The target is 8-oxo-dGTP diphosphatase from Thermoactinomycetaceae.

Target sequence: MKKITFDQTIREKDISFVVIVCRHSGKWLFCKHKDRNTYESPGGRREENENIWQTAHRELYEESGAIDYDLKMISPYRMDEKCGMLFYADVKKFAVLPDSEIDSVHFFDEIPKELTYPEVQHELVERIKEEIKFDVKGL

Starting minibinder: NDEDDEDDDELLEELLNFFMYEKWNKIVRKFFEELKDEELIEDTIDEGDDYTRPKKLTESVRKKVRKKFEQLMERLQAERDKYIEEYRRRQ

Folding the sequences together gives this model.
Amino acid sequence: MKKITFDQTIREKDISFVVIVCRHSGKWLFCKHKDRNTYESPGGRREENENIWQTAHRELYEESGAIDYDLKMISPYRMDEKCGMLFYADVKKFAVLPDSEIDSVHFFDEIPKELTYPEVQHELVERIKEEIKFDVKGL
Amino acid sequence: NDEDDEDDDELLEELLNFFMYEKWNKIVRKFFEELKDEELIEDTIDEGDDYTRPKKLTESVRKKVRKKFEQLMERLQAERDKYIEEYRRRQ
Repeated sequence: MKKITFDQTIREKDISFVVIVCRHSGKWLFCKHKDRNTYESPGGRREENENIWQTAHRELYEESGAIDYDLKMISPYRMDEKCGMLFYADVKKFAVLPDSEIDSVHFFDEIPKELTYPEVQHELVERIKEEIKFDVKGL
Repeated sequence: NDEDDEDDDELLEELLNFFMYEKWNKIVRKFFEELKDEELIEDTIDEGDDYTRPKKLTESVRKKVRKKFEQLMERLQAERDKYIEEYRRRQ
């Protein structure tokens, strides 16, 4: 079951991963993993000795090549027995994509159907649309 | 009274969001320019295809970039904490 609940009372120490919903030039950015035919936002597990901002900046660079962006912490959320942090990034510039589990990065006018966790990803994007109302006139 | 405290907290949140966005954006942009100057990362080329094709990085480079992210985040957190402390002193 892949249901999420946003919950501002979740403490940072209990957050084990991040997801960064990204836009670039008015499009949604999604990653495609080498072993899958589905898309997902950049993100990943928190590593030893990282605070949640470090994880977000690192994963955003490693999985999208982003090097010039505005990053905003949006809300913690629960997914099953784990807690994640949702971030939003409006990306301006990219470096060459570093080697990782990511095969390629894609830009969509509309959120693609082939999502790794469709219900979760849609909930995350809707949360972002509420945060950036002024930027969603073209959606 | 409790209403006044809630209004101050909301104002601090708004001011902090604005201050952090302006300051952090500059600092993070400079951080990546420094990584480029140190040849730890490369800009995309004009032909787009290289952007979508991963470049193999050594573990040494990955470790250096990660350590620099740690230093950046410590700096940003310290500036955020300082802003909050100064705001609350003036209350």

All structures and binding effects described here are computed predictions, not measurements.

In the first trial, does V28T/L57T/R66D improve predicted recognition of the target? Binder V28, in helix 1, rests against target H57; the binder's loop residue L57 grazes target P98, and its R66, in helix 2, has no lasting partner. No, predicted recognition worsens, and the starting design remains the incumbent. T28 still meets target H57, but binder T57 loses touch, and binder K55 loses its backbone hydrogen bond to target L97. A loosened loop may be responsible.

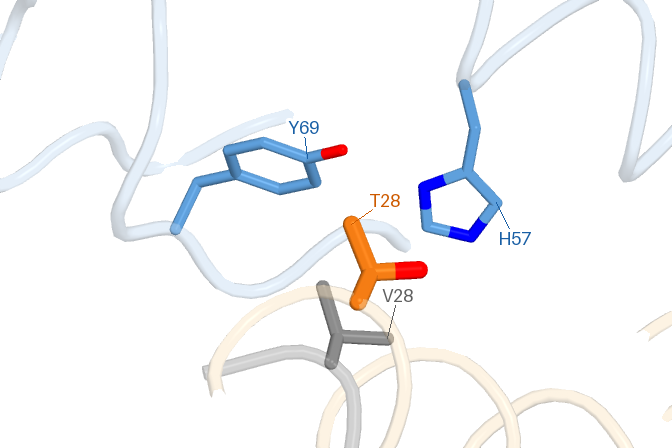
V28T beside target H57 and Y69, with the old side chain gray, the new one orange and target residues blue. Throughout, dashed lines are the polar contacts of just the one model drawn; the text follows the consensus of the predictions, so the two can differ.

Would you expect F32L/I41L/Y51M to destabilise the complex? Binder F32, in helix 1, lies against target Y61 and I67. In the loop, binder I41 brushes those same residues, and Y51 brushes target V105 and F107. Yes, the complex is likely much destabilised, with no reliable binding arrangement predicted. Leucine may cover the Y61/I67 patch less well than a flat ring, though no replacement is tested alone.

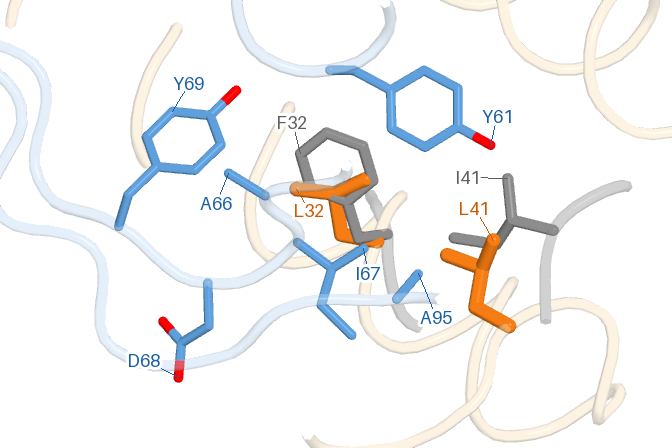
F32L and I41L near target Y61, I67, Y69 and A95.

How does Y21F/F32R compare with the incumbent? Both positions are in helix 1, where binder Y21 contacts target L71 and K72, and F32 covers target Y61 and I67. The variant probably underperforms by a wide margin, and the model cannot place it with confidence. Arginine brings charge to a largely nonpolar patch, a plausible cost, but the lost hydroxyl at binder position 21 could also matter.

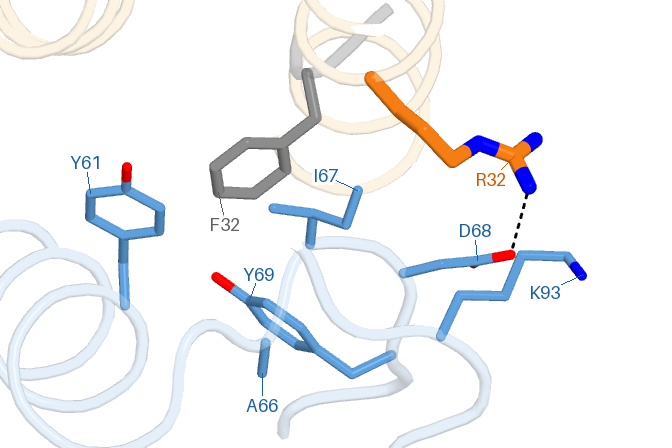
F32R near target Y61, I67 and Y69.

With D43E/D49N in its loop, would the binder hold the target more firmly? Binder D43 only skims target I67, F94, A95 and V96, while D49 has no regular contact. Yes, more firmly, the prediction says, and this variant becomes the incumbent. Binder E43 settles against target I67 and K93, and N49 just reaches target F107, although binder T44 stops leaning on target F94. Glutamate's extra reach may help, as may removing the charge at position 49.

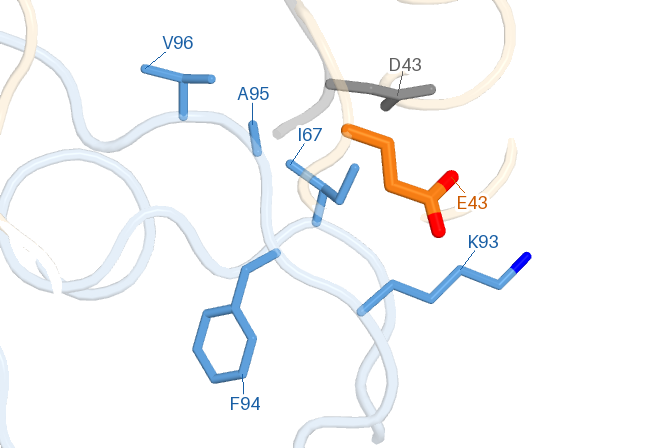
D43E beside target I67, K93 and F94 through V96.

How would you describe the impact of N17Y/Q77R on binding? Binder N17, in helix 1, touches target M73, and Q77, in helix 2, lies at the fringe of target N49, N51 and Q54. Negligible, most likely, so neither replacement is kept. Binder Y17 retains the M73 contact, and R77 hydrogen-bonds to the backbone of target N49. Such a bond may gain little if it merely replaces one to water.

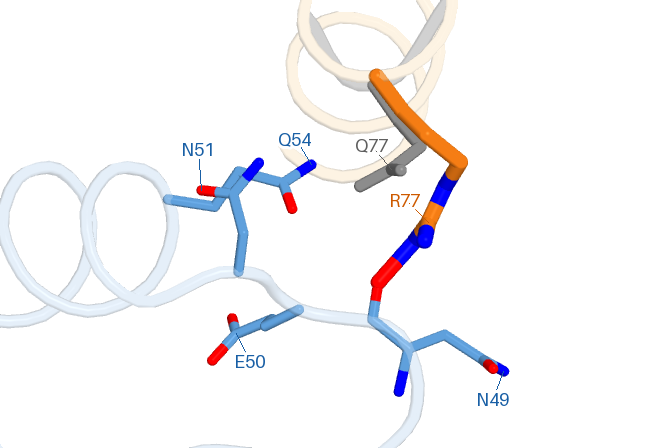
Q77R near target N49, N51 and Q54.

Does Y51F/R80L bring about stronger predicted binding? The incumbent's loop residue Y51 sits against target H106, and its R80, in helix 2, grazes target E12 and N51. No; predicted binding is about level, and the incumbent stays. Binder F51 keeps the H106 contact, suggesting that the hydroxyl is dispensable, while L80 finds no partner. Elsewhere, binder E13 gains a salt bridge to target R11, but binder W24 slips off target N51 and W53.

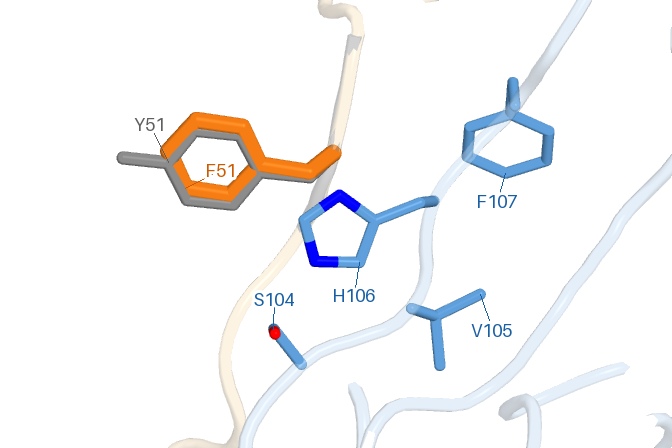
Y51F beside target S104 through F107.

Does W24V/R29L confer improved recognition in the model? In helix 1, binder W24 spans target N51, W53 and Q54, while R29 forms salt bridges with target D68 and D70 and a hydrogen bond to the Y69 backbone. No; predicted recognition is essentially unaffected, and the pair is set aside. Binder V24 merely brushes target H57, and L29 only rests against target D68. New hydrogen bonds, from binder Y21 to target D70 and binder N25 to target H57, may offset the losses.

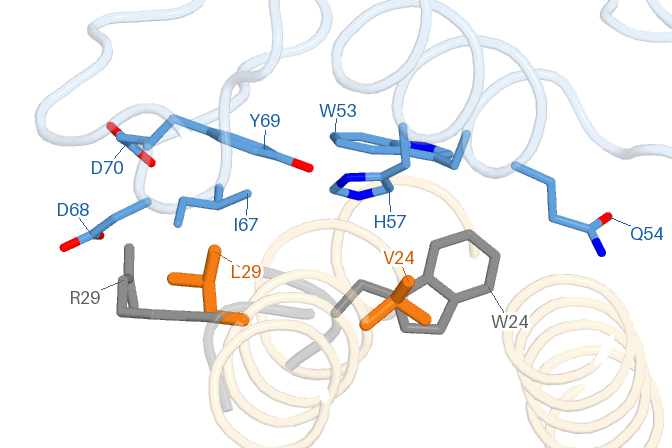
W24V and R29L facing target W53, Q54, H57 and D68 through D70.

Would you expect Y21W/I41L/N49H to destabilise the complex? Binder Y21 nestles against target W53, L71 and K72; in the loop, I41 contacts target I67 and A95, and N49 skims target F107. Yes, the complex is likely destabilised. Binder L41 and H49 keep their predecessors' contacts, but W21 loses target L71, and binder T44 loses a hydrogen bond to the target F94 backbone. The larger ring may fit less well than tyrosine.

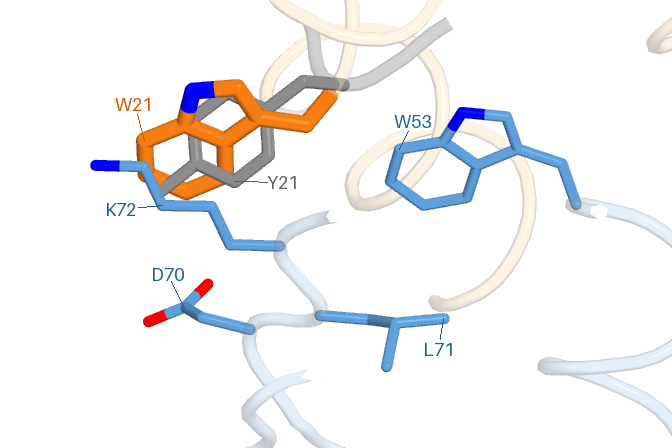
Y21W among target W53, D70, L71 and K72.

How does K36E/R53E fare against the incumbent? Binder K36, in helix 1, touches target I67 and sits near the like charge of target K93; the loop's R53 lightly contacts target L97, D103 and S104. It probably underperforms. Binder E36 and E43 both form salt bridges with target K93, but E43 leaves target I67, and binder T44 loses a hydrogen bond to the target F94 backbone. Binder E53 also puts negative charge near target D103. These costs may outweigh the new charge pairs.

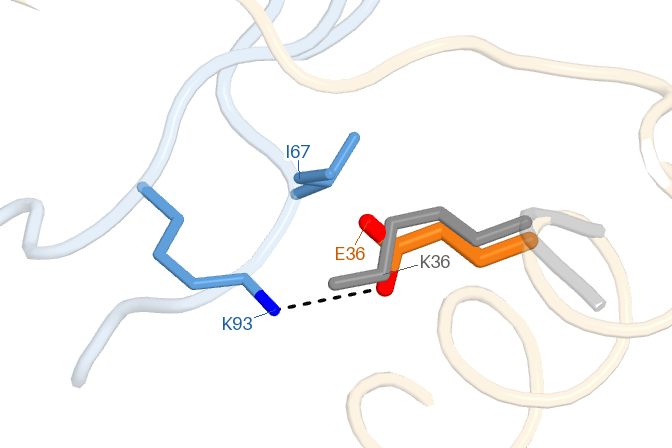
K36E beside target I67 and K93.

Had the binder carried E13L/T44N/M73L, would it grip more firmly? Its E13, in helix 1, has no stable contact; loop residue T44 hydrogen-bonds to the target F94 backbone and touches V96; and its M73, in helix 2, meets target Q54. No, the predicted grip is about as firm, and the incumbent stands. Binder N44 preserves the backbone pairing with F94, L73 preserves the Q54 contacts, and L13 remains unengaged. Binder R66 gains salt bridges to target E47 and E62, perhaps balancing binder E43's withdrawal from target I67 and K93.

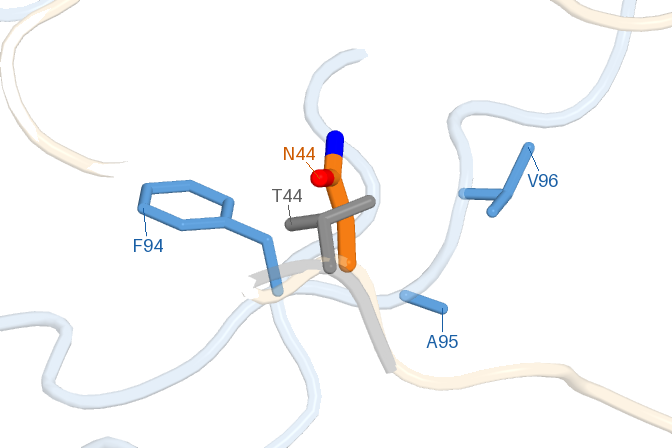
T44N alongside target F94, A95 and V96.

What impact would E42I/T44S/T52S have on binding? These binder loop residues pair backbone to backbone with target V96, F94 and V105, respectively. Strongly negative, most likely. Binder S44 stays paired with F94, but I42 disengages and S52 only grazes target D103 and S104. Binder D50 also loses its backbone bond to target F107. Side chains influence backbone shape, so the replacements may pull the loop out of register.

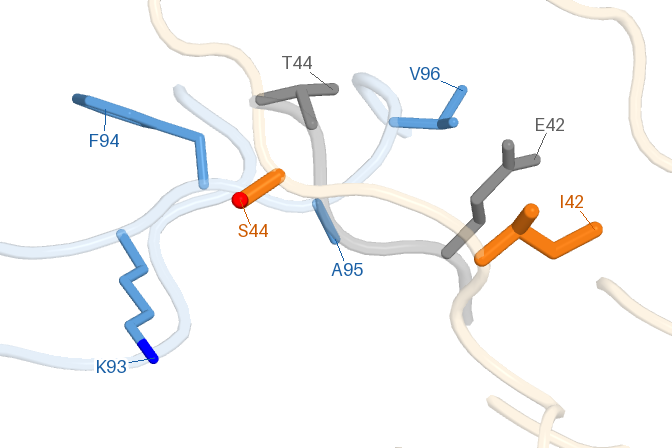
E42I and T44S along target K93 through V96.

Does Y21F/I41P/Y51F lead to stronger predicted binding? Binder Y21 contacts target W53, L71 and K72, I41 contacts target I67 and A95, and Y51 contacts target H106. No, predicted binding weakens sharply, and no dependable complex emerges. Y51F was tolerated earlier, so suspicion falls on the others. Proline could distort the loop just before its pairing with target V96, while phenylalanine at binder position 21 cannot hydrogen-bond through its side chain.

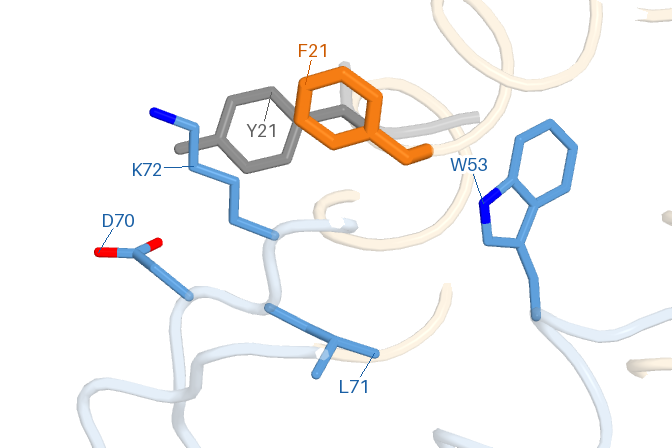
Y21F near target W53, D70, L71 and K72.

Does F32D/P54G improve predicted recognition? Binder F32 lies across target Y61, I67 and Y69, and the loop's P54 rests on target L97. No, predicted recognition worsens greatly, leaving the binder's position uncertain. Aspartate offers a short, charged group to a patch that seems to prefer a ring, and glycine removes both proline's nonpolar surface and its rigidity. Either could be costly.

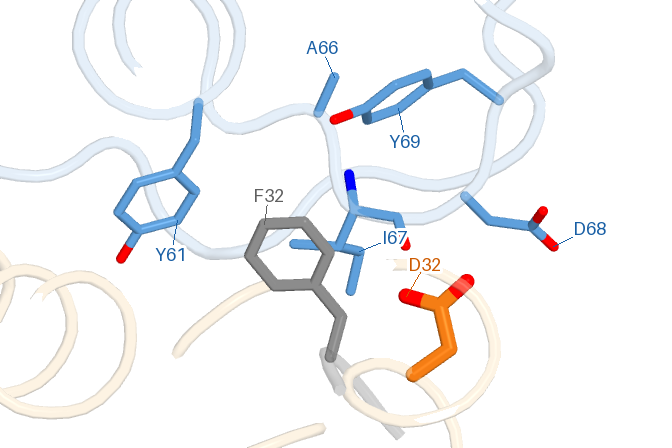
F32D near target Y61, I67 and Y69, with the variant overlaid on the earlier design's pose.

Is N17D/Y51A/T52N expected to destabilise the complex? Binder N17 touches target M73, Y51 leans on target H106, and T52 shares a backbone bond with target V105. Yes, the complex is likely destabilised. Binder N52 keeps that bond and adds one to the target L97 backbone, but D17 and A51 make only glancing contacts. Backbone bonding between binder D50 and target F107 also disappears. Removing the ring at position 51 may leave this stretch poorly supported.

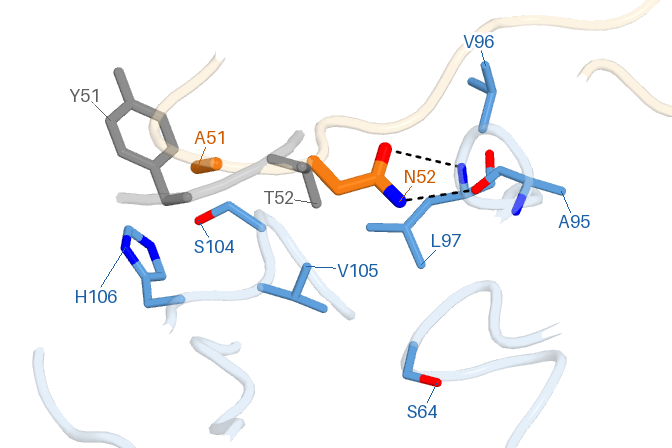
Y51A and T52N near target L97, V105 and H106.

How does D50I/Q77H/R80N measure up to the incumbent? Binder D50, in the loop, pairs with the target F107 backbone; in helix 2, Q77 skims target N49, N51 and Q54, and R80 skims target E12 and N51. It probably underperforms badly, yielding no trustworthy placement. Isoleucine may disfavor the loop shape that aspartate allows, but there are no new contacts to confirm this.

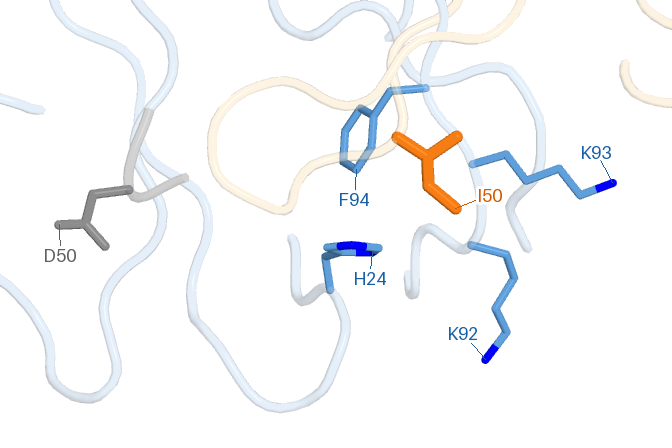
D50I near target H24 and K92 through F94, with the variant overlaid on the earlier design's pose.

With N17D/W24Y/Q77N, would the binder hold on more firmly? Binder N17 meets target M73, W24 covers target N51, W53 and Q54, and Q77 lies loosely beside target N49, N51 and Q54. Yes, much more firmly in the prediction, making this the new incumbent. Binder Y24 hydrogen-bonds to target N51 while lying against W53 and H57. Binder N77 hydrogen-bonds to target Q54 and the N49 backbone, and D17 keeps target M73. Elsewhere, binder E13 pairs with target R11 and binder Y21 bonds to target D70, though binder R29 loses its D70 salt bridge. Well-matched polar groups around target N49 to Q54 may explain the gain, but no single replacement can be credited.

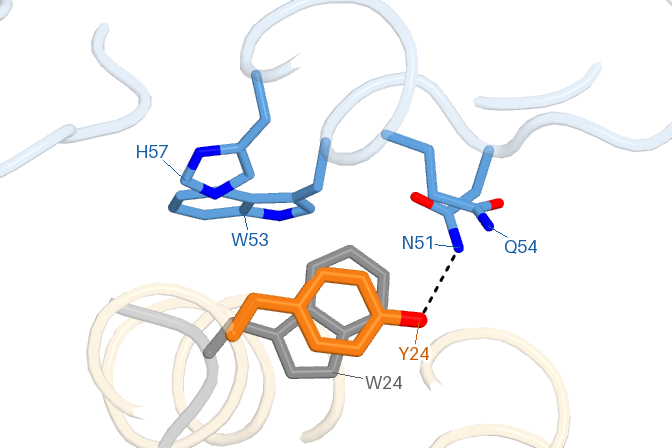
W24Y among target N51, W53, Q54 and H57.

How would you describe the effect of Y21E/F32Y/I45A on binding? Binder Y21 contacts target W53, L71 and K72 and hydrogen-bonds to D70; F32 covers target Y61, I67 and Y69; and the loop's I45 has no consistent partner. Negative, most likely. Binder Y32 retains the ring contacts and A45 stays unengaged, but E21 loses target D70 and L71. Trading a ring and hydrogen-bond donor for an acid near D70 is the likeliest cause.

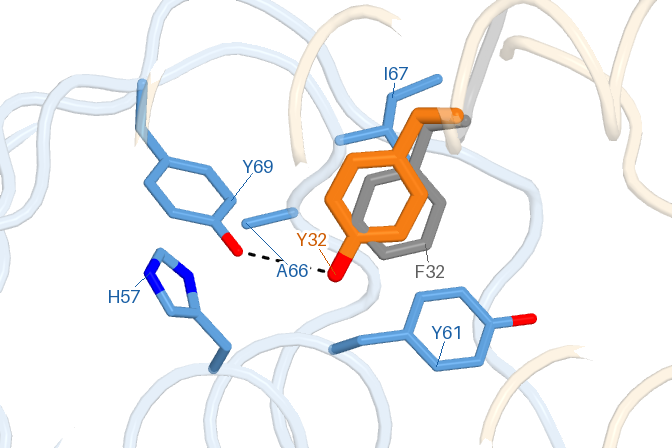
F32Y against target Y61, I67 and Y69.

The best design overall carries D43E/D49N and N17D/W24Y/Q77N, and is predicted to bind far better than the start, with a confidently modelled interface.

Final sequence: NDEDDEDDDELLEELLDFFMYEKYNKIVRKFFEELKDEELIEETIDEGNDYTRPKKLTESVRKKVRKKFEQLMERLNAERDKYIEEYRRRQ

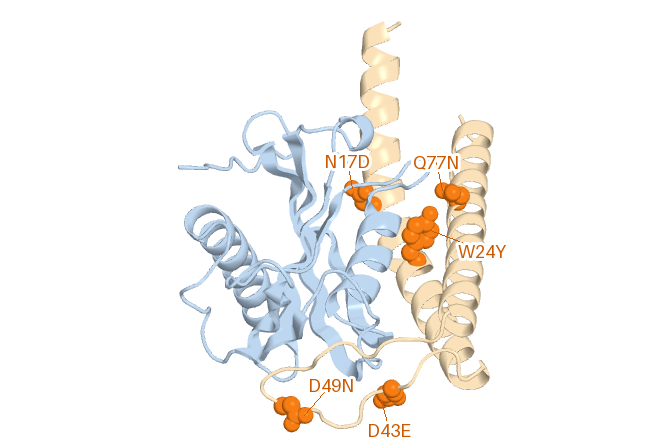
The final complex, with the target pale blue, the binder pale orange and side chains that differ from the start as orange spheres.

Along binder helix 1, the predictions favor aromatic rings: phenylalanine at 32 over target Y61, I67 and Y69, tyrosine at 21 between target W53 and D70 through K72, and tyrosine at 24 reaching target N51. In helix 2, they favor a short amide at 77 for target N49 and Q54. Because replacements came in groups, these preferences are inferences.

In the binder loop, the predictions favor preserving backbone pairing of positions 42, 44, 50, 52 and 55 with target V96, F94, F107, V105 and L97, respectively. Supporting side chains include isoleucine at 41 and glutamate at 43 against target I67, a ring at 51 against target H106, and proline at 54 against target L97. They argue against charge or loss of the ring at 32, abandoning tyrosine at 21, introducing proline or glycine where it could reshape the loop, and adding salt bridges at the expense of that loop's fit.